Designing a minibinder against magnesium-dependent phosphatase-1

The target is magnesium-dependent phosphatase-1 from Thermosphaera aggregans.

Target sequence: MRVSKLCKVLFIDLDGTLWDHKDVSQMKPPFKKIGEGMIIDSIGTTLKINETLLEILKTIKDEGVLLSTLSWNNPDIALQALEELGLRNFFHYHAIEYHPRKDLMAEKALTFFKERYNCEEFEIAYIDDRDIHLNDLRKKYPETCFIMAWRDFSSISEGVEKVKKCFTKAFP

Starting binder sequence: QETARQKRELEVIDEFLKAFDYAEKHPGPDGFKPVEKMFGLHDGHGFHNLDFLKDLKESFKEAKKEIKKEMQ

Structure prediction before any mutation:
């Protein structure tokens, strides 16, 4: 009595995308929250959430899209930053590994979604401020819809519209 | 700060390329141990096939090329 079908997945990069800092692996835990969407590390370096993107993600998640991070990064440091920002449990999965093969990370995330949510087919969108990993991802998932952070949207409503256009099957 | 990240990315890629070269030269379970460790894998996962390893190696070389292009 399992009915599993198409799932919508949005992969989100971290550095320069979800937050302003360009390499959280260089920051020095522990982190401390110093304001809404802002943390500081042990040596005084700050990191601030991209608030427009976060609001886009909240809207997209509420419409039933599965969210995963997708980041070439140190998972210990990145997850600690996410935890201090209160965002660790916001995502359904964390695909954070310290190597460039985001397609391999995405495959693990999709396997997790298949098992956890009974997904059998996927529509995939991907947000990143760099396109250097897109070709690897599209070799494995050719219909991956790419949105470049900072270039392709500048408002919450524009961002939500662009993400929803990545998905060809109806939202409920 | 962007340049520092790109430099570390290149160093990480070079470490992976060394591990791939080692695995190619030492067929068998022990030869794949460095690659498996760098990907955070345990025995019996992912790297049973030299063709897959060669595809990974080419992919890492392409990533290196893309990062160097960004640095210009």
């Amino acid at each position: 009595m399992r009915v599993s079908k198409l799932c919508k997945v949005l992969f989100i990069d971290l550095d320069g995308t979800l937050w302003d800092h360009k390499d959280v692996s260089q920051m020095k835990p522990p982190f401390k929250k110093i304001g809404e969407g802002m943390i500081i590390d042990s040596i005084g370096t700050t990191l601030k959430i991209n608030e427009t993107l976060l609001e886009i993600l909240k809207t997209i998640k509420d419409e039933g899209v599965l969210l995963s991070t997708l980041s070439w990064n140190n998972p210990d440091i990145a997850l600690q930053a996410l935890e201090e920002l209160g965002l660790r449990n916001f995502f359904h999965y964390h695909a954070i590994e310290y190597h460039p093969r985001k397609d391999l990370m995405a495959e693990k995330a999709l396997t997790f979604f298949k098992e956890r949510y009974n997904c059998e087919e996927f529509e995939i969108a991907y947000i990143d401020d760099r396109d250097i990993h897109l070709n690897d991802l599209r070799k494995k998932y050719p219909e991956t819809c790419f949105i470049m952070a900072w270039r392709d949207f500048s408002s919450i409503s524009e961002g939500v519209e662009k993400v929803k256009k990545c998905f060809t099957k109806a939202f409920p | 700060q962007e340049t520092a990240r790109q430099k570390r990315e290149l160093e990480v890629i070079d470490e992976f390329l060394k591990a791939f070269d080692y695995a190619e030269k030492h067929p068998g379970p022990d030869g794949f141990k460095p690659v498996e460790k760098m990907f955070g894998l345990h025995d019996g996962h992912g790297f049973h096939n030299l063709d897959f390893l060669k595809d990974l190696k080419e992919s890492f070389k392409e990533a290196k090329k893309e990062i160097k292009k960004e640095m210009q």

Every structure and every change in binding described here is a computed prediction, not a measurement.

1. We begin with three substitutions in the binder: Glu36→Tyr, Gly40→Asp and Ala63→Ile. Glu36 and Gly40 have no lasting contact with the target, while Ala63, in helix 3, grazes target Pro100. Predicted affinity is higher, and this mutant becomes the baseline. Ile63 now packs against Pro100, while the other two still make no steady contact. Added nonpolar packing is a plausible reason, though we cannot separate the three effects.

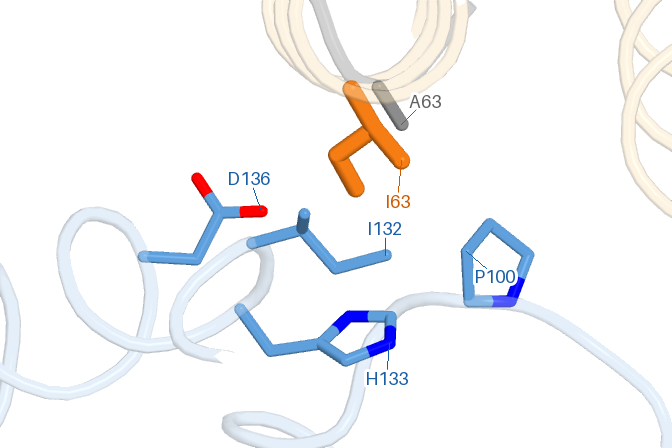
Ala63→Ile near target Pro100, Ile132, His133 and Asp136, with the old side chain gray, the new one orange and target residues blue. Throughout, dashed lines are the polar contacts of just the one model drawn; the text counts only contacts that most of the models share.

2. Next come Gln6→Glu and Ile13→Lys in helix 1. Gln6 brushes target Arg130, and Ile13 rests against target Trp72. The pair is predicted to weaken binding greatly, so we keep the baseline. No reliable bound arrangement emerges, leaving the new contacts unknown. One possibility is that a charged lysine is a poor replacement for a hydrocarbon beside the tryptophan ring.

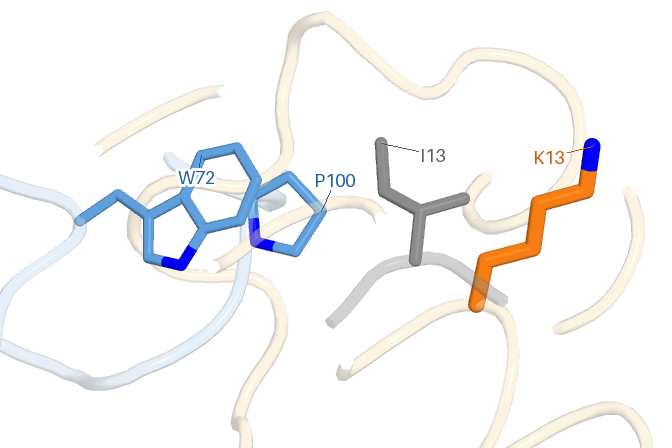
Ile13→Lys with target Trp72 and Pro100, the mutant superimposed on the baseline's pose.

3. Now we try Val12→Ile and Glu70→Asp. Val12 contacts target Trp72 and Tyr98, and Glu70 forms a salt bridge with target Arg130. This mutant is inferior by the score and is set aside. Ile12 keeps only Trp72, while Asp70 loses the bridge and lies near the target's negative Asp131. Aspartate preserves the charge but, one carbon shorter, probably lacks the reach.

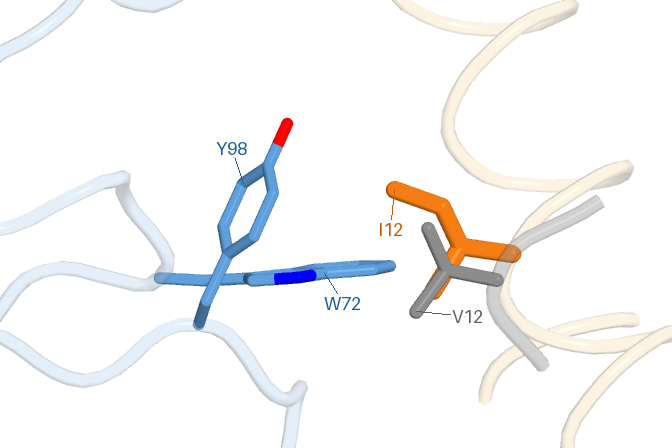
Val12→Ile with target Trp72 and Tyr98.

4. In helix 2 we make Met38→Lys and Phe39→Leu. Met38 has no stable target contact, and Phe39 leans on target His99. Together the substitutions are predicted to stabilize the complex, and we carry both forward. Leu39 packs against His99 and target Leu104, and its backbone hydrogen-bonds to His99, while Lys38 skims target Tyr98 and His99. Binder Arg8 gains a hydrogen bond to target Ser25, and binder Asp40 meets target Glu97 despite their like charges. Leucine may let this segment settle more snugly.

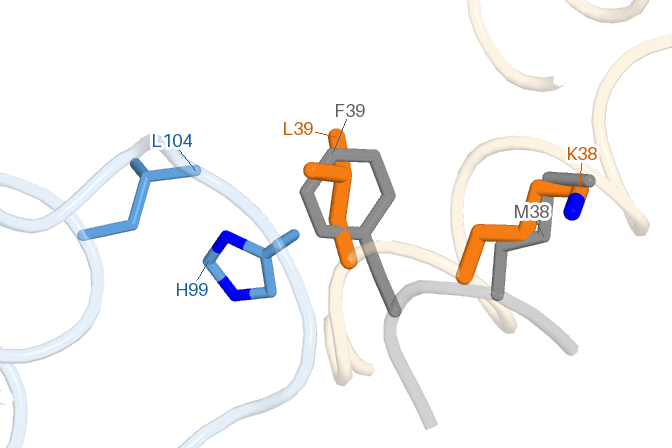
Phe39→Leu and Met38→Lys with target His99 and Leu104.

5. Consider Arg5→Tyr with Glu70→Val. Arg5 lies against target Lys22, Asp23 and Arg130 and, despite the positive neighbors, forms a salt bridge with target Asp129. Glu70 pairs with Arg130. Predicted affinity is lower, and the baseline stands. Tyr5 still touches Lys22 and Asp23, but Val70 makes no steady contact, and binder Arg8 loses target Ser25 and Tyr98 while picking up Gln26. Removing both salt bridges is the likely cost.

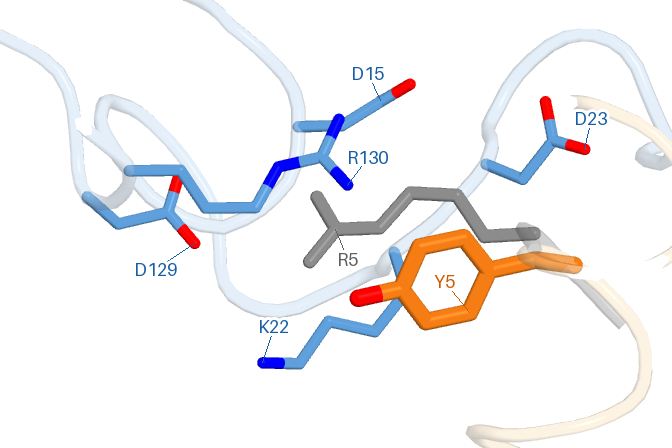
Arg5→Tyr with target Asp15, Lys22, Asp23, Asp129 and Arg130.

6. Here Arg5→Asn accompanies Phe60→Val. Arg5 bridges to target Asp129, and Phe60 covers target Pro100 and Arg101. The combination is predicted to destabilize the complex, so we drop it. Asn5 retains only target Asp23, and Val60 hardly reaches Pro100. Binder Phe16 picks up Pro100 and binder Leu39 picks up Arg101, but this apparently cannot make up for two shortened side chains.

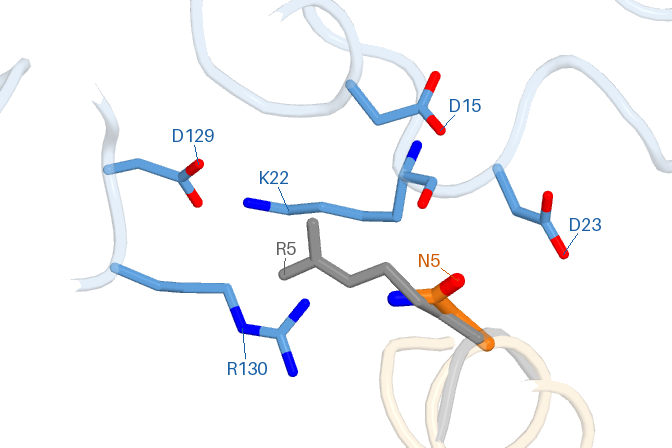
Arg5→Asn with target Asp15, Lys22, Asp23, Asp129 and Arg130.

7. This mutant combines Glu9→Arg, Val12→Ile and Ile63→Lys. Glu9 touches target Trp72 and pairs with target Arg130, Val12 contacts Trp72 and Tyr98, and Ile63 sits on Pro100. It is far inferior by the score, and we retain none of it. Arg9 hydrogen-bonds to the Trp72 backbone but has no salt bridge, Ile12 keeps only Tyr98, and Lys63 lies against Trp72 and Pro100. Binder Arg5 also loses its packing on target Lys22 and Arg130. Reversing a charge near Arg130 and adding one on a nonpolar patch could both contribute.

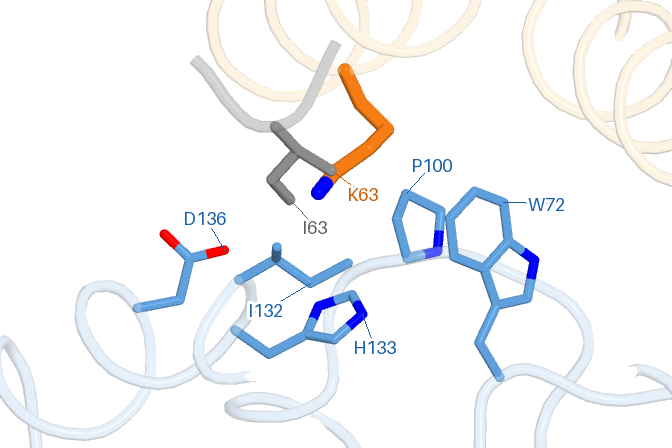
Ile63→Lys with target Trp72, Pro100, Ile132, His133 and Asp136.

8. We turn to Leu39→His and Asp40→His. Leu39 engages target His99 and Leu104, while Asp40 touches target Glu97 and hydrogen-bonds through its backbone to target Lys108. The prediction is weaker binding, leaving the baseline in place. His39 shifts to target Tyr98, packing against it and hydrogen-bonding to its backbone, and His40 makes only glancing contacts. Binder Leu41 takes over at His99. The loop seems to rearrange, and the new hydrogen bonds may not repay the lost leucine packing.

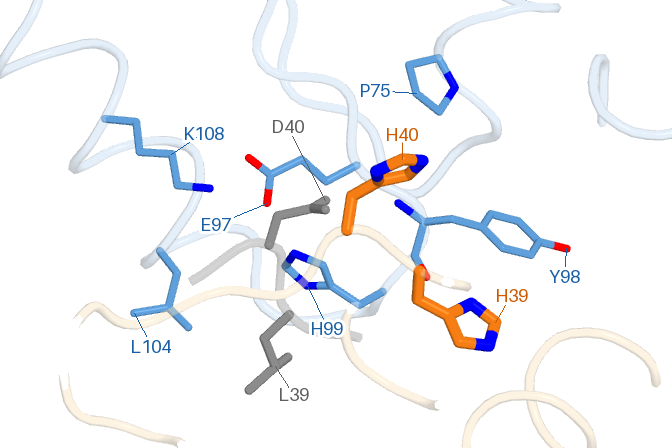
Asp40→His and Leu39→His with target Pro75, Glu97, Tyr98, His99, Leu104 and Lys108.

9. The substitutions here are Leu17→Glu and Glu66→Ala. Leu17 has no persistent target contact, and Glu66 touches target Ile132 close to the negative Asp131. This mutant is superior by the score and becomes our baseline. Ala66 keeps the Ile132 contact without the charge, while Glu17 makes no steady contact. Relief of repulsion is a reasonable inference, although Glu17 could contribute indirectly.

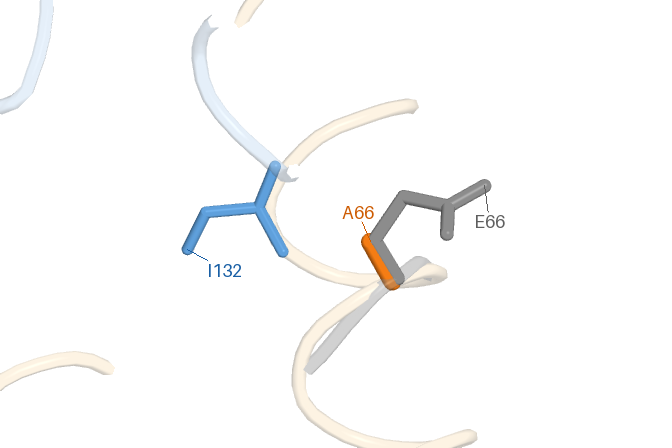
Glu66→Ala with target Ile132.

10. Now take Lys38→Phe and Ser59→Phe. Lys38 lightly touches target Tyr98 and His99, while Ser59 sits against target Arg101 and hydrogen-bonds to target Asp136. Predicted affinity is much lower, and we discard the pair. The binder cannot be placed reliably, so we have no new contacts to inspect. Phenylalanine cannot supply serine's side-chain hydrogen bond, and its ring may crowd this polar spot.

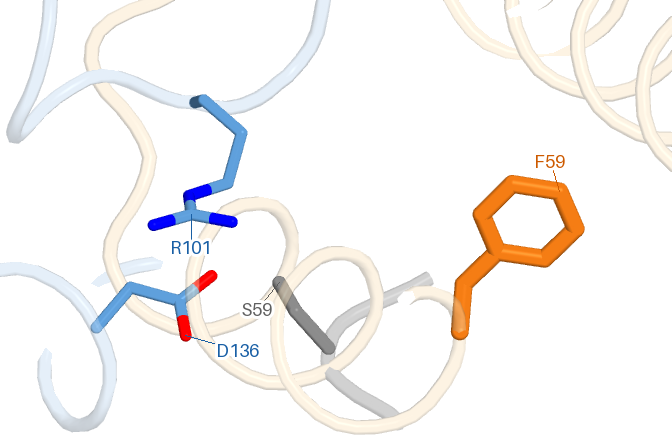
Ser59→Phe with target Arg101 and Asp136, the mutant superimposed on the baseline's pose.

11. We pair Phe60→Val with Glu70→His, replacing the ring on target Pro100 and Arg101 and the charged partner of target Arg130. These changes are predicted to weaken binding and are not kept. Val60 again only grazes Pro100, and His70 brushes target Asp131 and Ile132. Binder Glu2 gains a salt bridge with target Lys22, but the lost packing and the lost Arg130 bridge probably matter more.

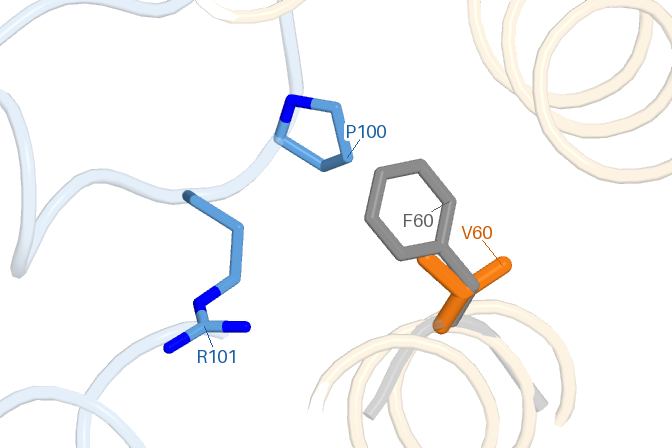
Phe60→Val with target Pro100 and Arg101.

12. In helix 1 we make Phe16→Trp and Ala19→Val. Phe16 rests on target His99, and Ala19 has no lasting target contact. By the score the mutant is inferior, so the baseline holds. Trp16 still contacts His99, and Val19 gains no steady partner. However, binder Leu39 trades its backbone hydrogen bond to His99 for one to target Lys108, and binder Arg5 loses its bond to the target Lys22 backbone. The extra bulk may displace neighboring contacts.

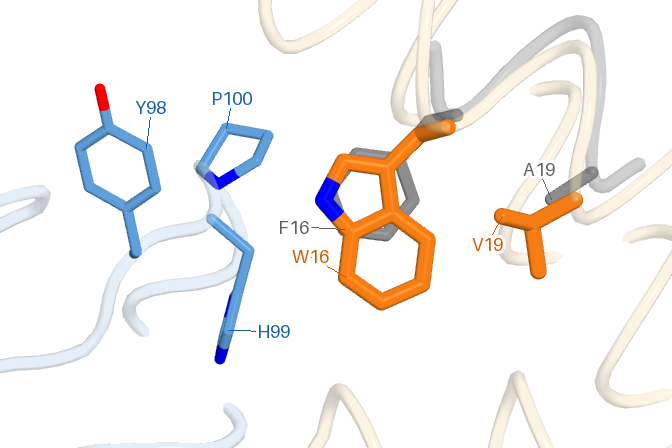
Phe16→Trp and Ala19→Val with target Tyr98, His99 and Pro100.

13. This time Leu39→His comes with Ser59→Gln. Leu39 contacts target His99 and Leu104, and Ser59 contacts target Arg101 and Asp136. The mutant is predicted to destabilize the complex severely, and we leave it behind. His39 again moves to target Tyr98. Gln59 hydrogen-bonds to Arg101 instead of Asp136, and binder Asp55 loses its salt bridge with Arg101. The longer side chain may upset a polar network that serine fits.

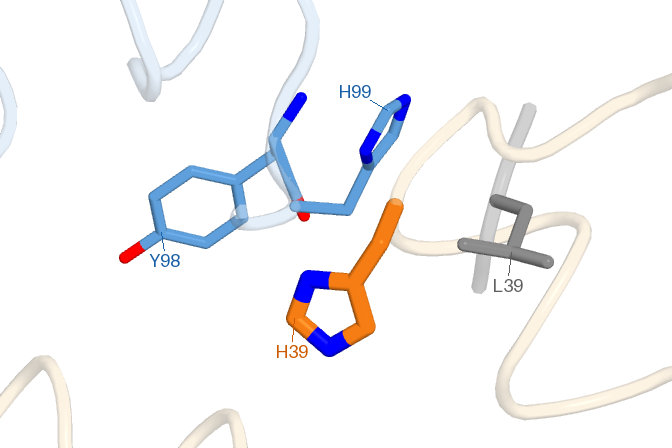
Leu39→His with target Tyr98 and His99, the baseline binder superimposed on the new pose.

14. Next, Arg8→Tyr joins Leu39→His. Arg8 forms a salt bridge with target Asp23, hydrogen-bonds to Ser25 and touches Tyr98, while Leu39 lies on target His99 and Leu104. Predicted affinity is lower, and we stay with the baseline. Tyr8 contacts only target Gln26, and His39 once more favors Tyr98. Binder Leu41 and Phe52 step in at His99 and Leu104, but the loss of arginine's polar contacts may add to the cost of the shift.

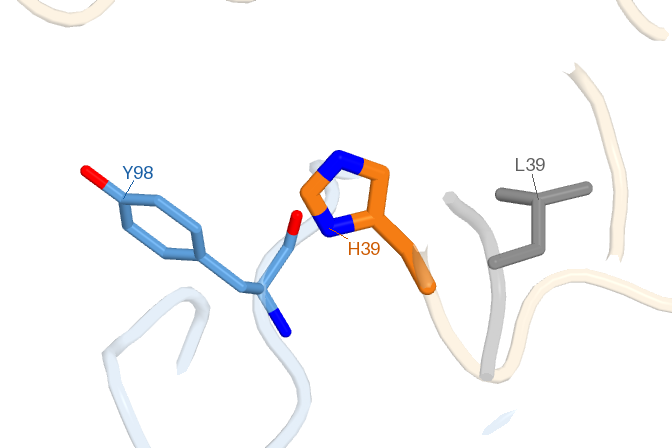
Leu39→His with target Tyr98, the baseline binder superimposed on the new pose.

15. Here we have Lys38→Tyr, Leu56→Ile and Ile67→Met. Lys38 skims target Tyr98 and His99, Leu56 packs against target Arg101, and Ile67 against target Ile132. The trio is predicted to weaken binding sharply and is rejected. Tyr38 remains peripheral, Ile56 and Met67 make only faint contact, and binder Arg5 loses its bridge to target Asp129. Side-chain shape seems to matter along helix 3, though these contacts do not fully explain so large a drop.

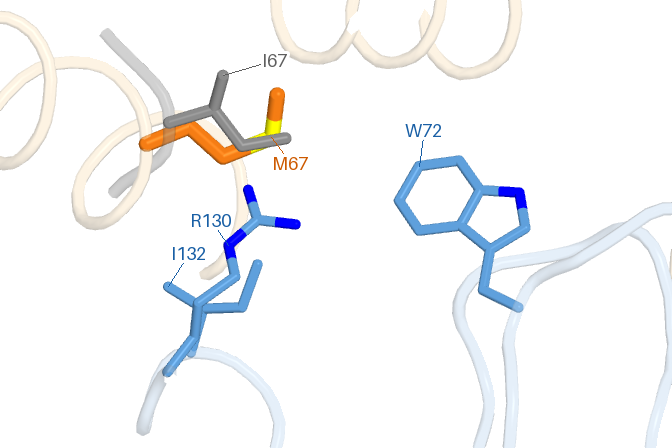
Ile67→Met with target Trp72, Arg130 and Ile132.

16. We try Phe16→Tyr and Leu39→Val. Both old residues touch target His99, and Leu39 also reaches target Leu104. The mutant is inferior by the score, and the baseline remains. Tyr16 adds a hydrogen bond to the target Tyr98 backbone. Val39 keeps its His99 contacts but gives up Leu104 to binder Leu41, and binder Arg8 loses Tyr98. Valine may be too short for this site, although the tyrosine could share the cost.

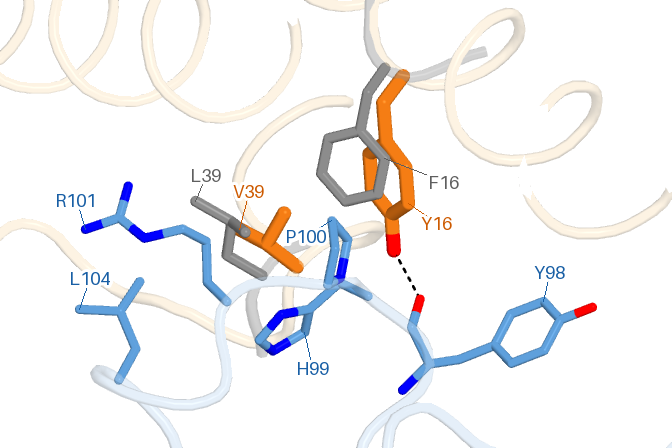
Leu39→Val and Phe16→Tyr with target Tyr98, His99, Pro100, Arg101 and Leu104.

The best design overall is mutant 9, which carries Leu17→Glu, Glu36→Tyr, Met38→Lys, Phe39→Leu, Gly40→Asp, Ala63→Ile and Glu66→Ala. Its predicted affinity is much higher than the starting binder's, and its interface is modelled with confidence.

Final binder sequence: QETARQKRELEVIDEFEKAFDYAEKHPGPDGFKPVYKKLDLHDGHGFHNLDFLKDLKESFKEIKKAIKKEMQ

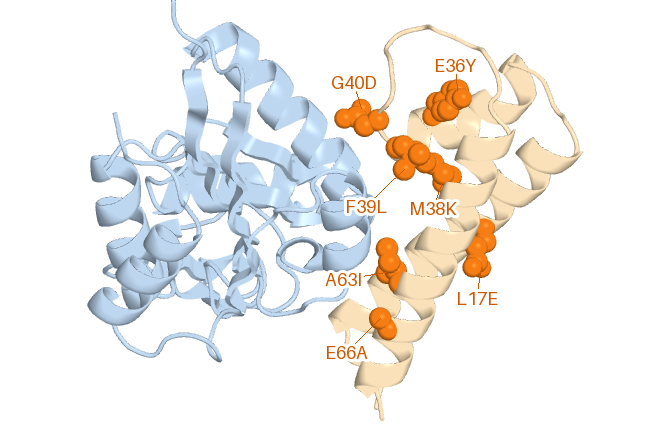
The whole final complex, with the target pale blue, the binder pale orange and side chains that differ from the start as orange spheres.

What does this target want? Since substitutions always come in groups, preferences at single positions are inferences. The predictions favor closely fitted nonpolar side chains at the center: binder Val12 and Ile13 on target Trp72, Phe16 and Leu39 on His99, Phe60 and Ile63 on Pro100, and Leu56 on Arg101. Beside target Ile132, they favor binder Ile67 and an uncharged residue at 66.

Around this core, they favor long, complementary charges: binder Arg5 and Arg8 for target Asp129 and Asp23, and binder Glu9 and Glu70 for target Arg130. Binder Asp55 pairs with target Arg101, and the small, polar Ser59 suits target Asp136. The predictions argue against lysine at binder positions 13 and 63, histidine at 39, bulk at 59, a small residue at 60, and giving up the salt bridges.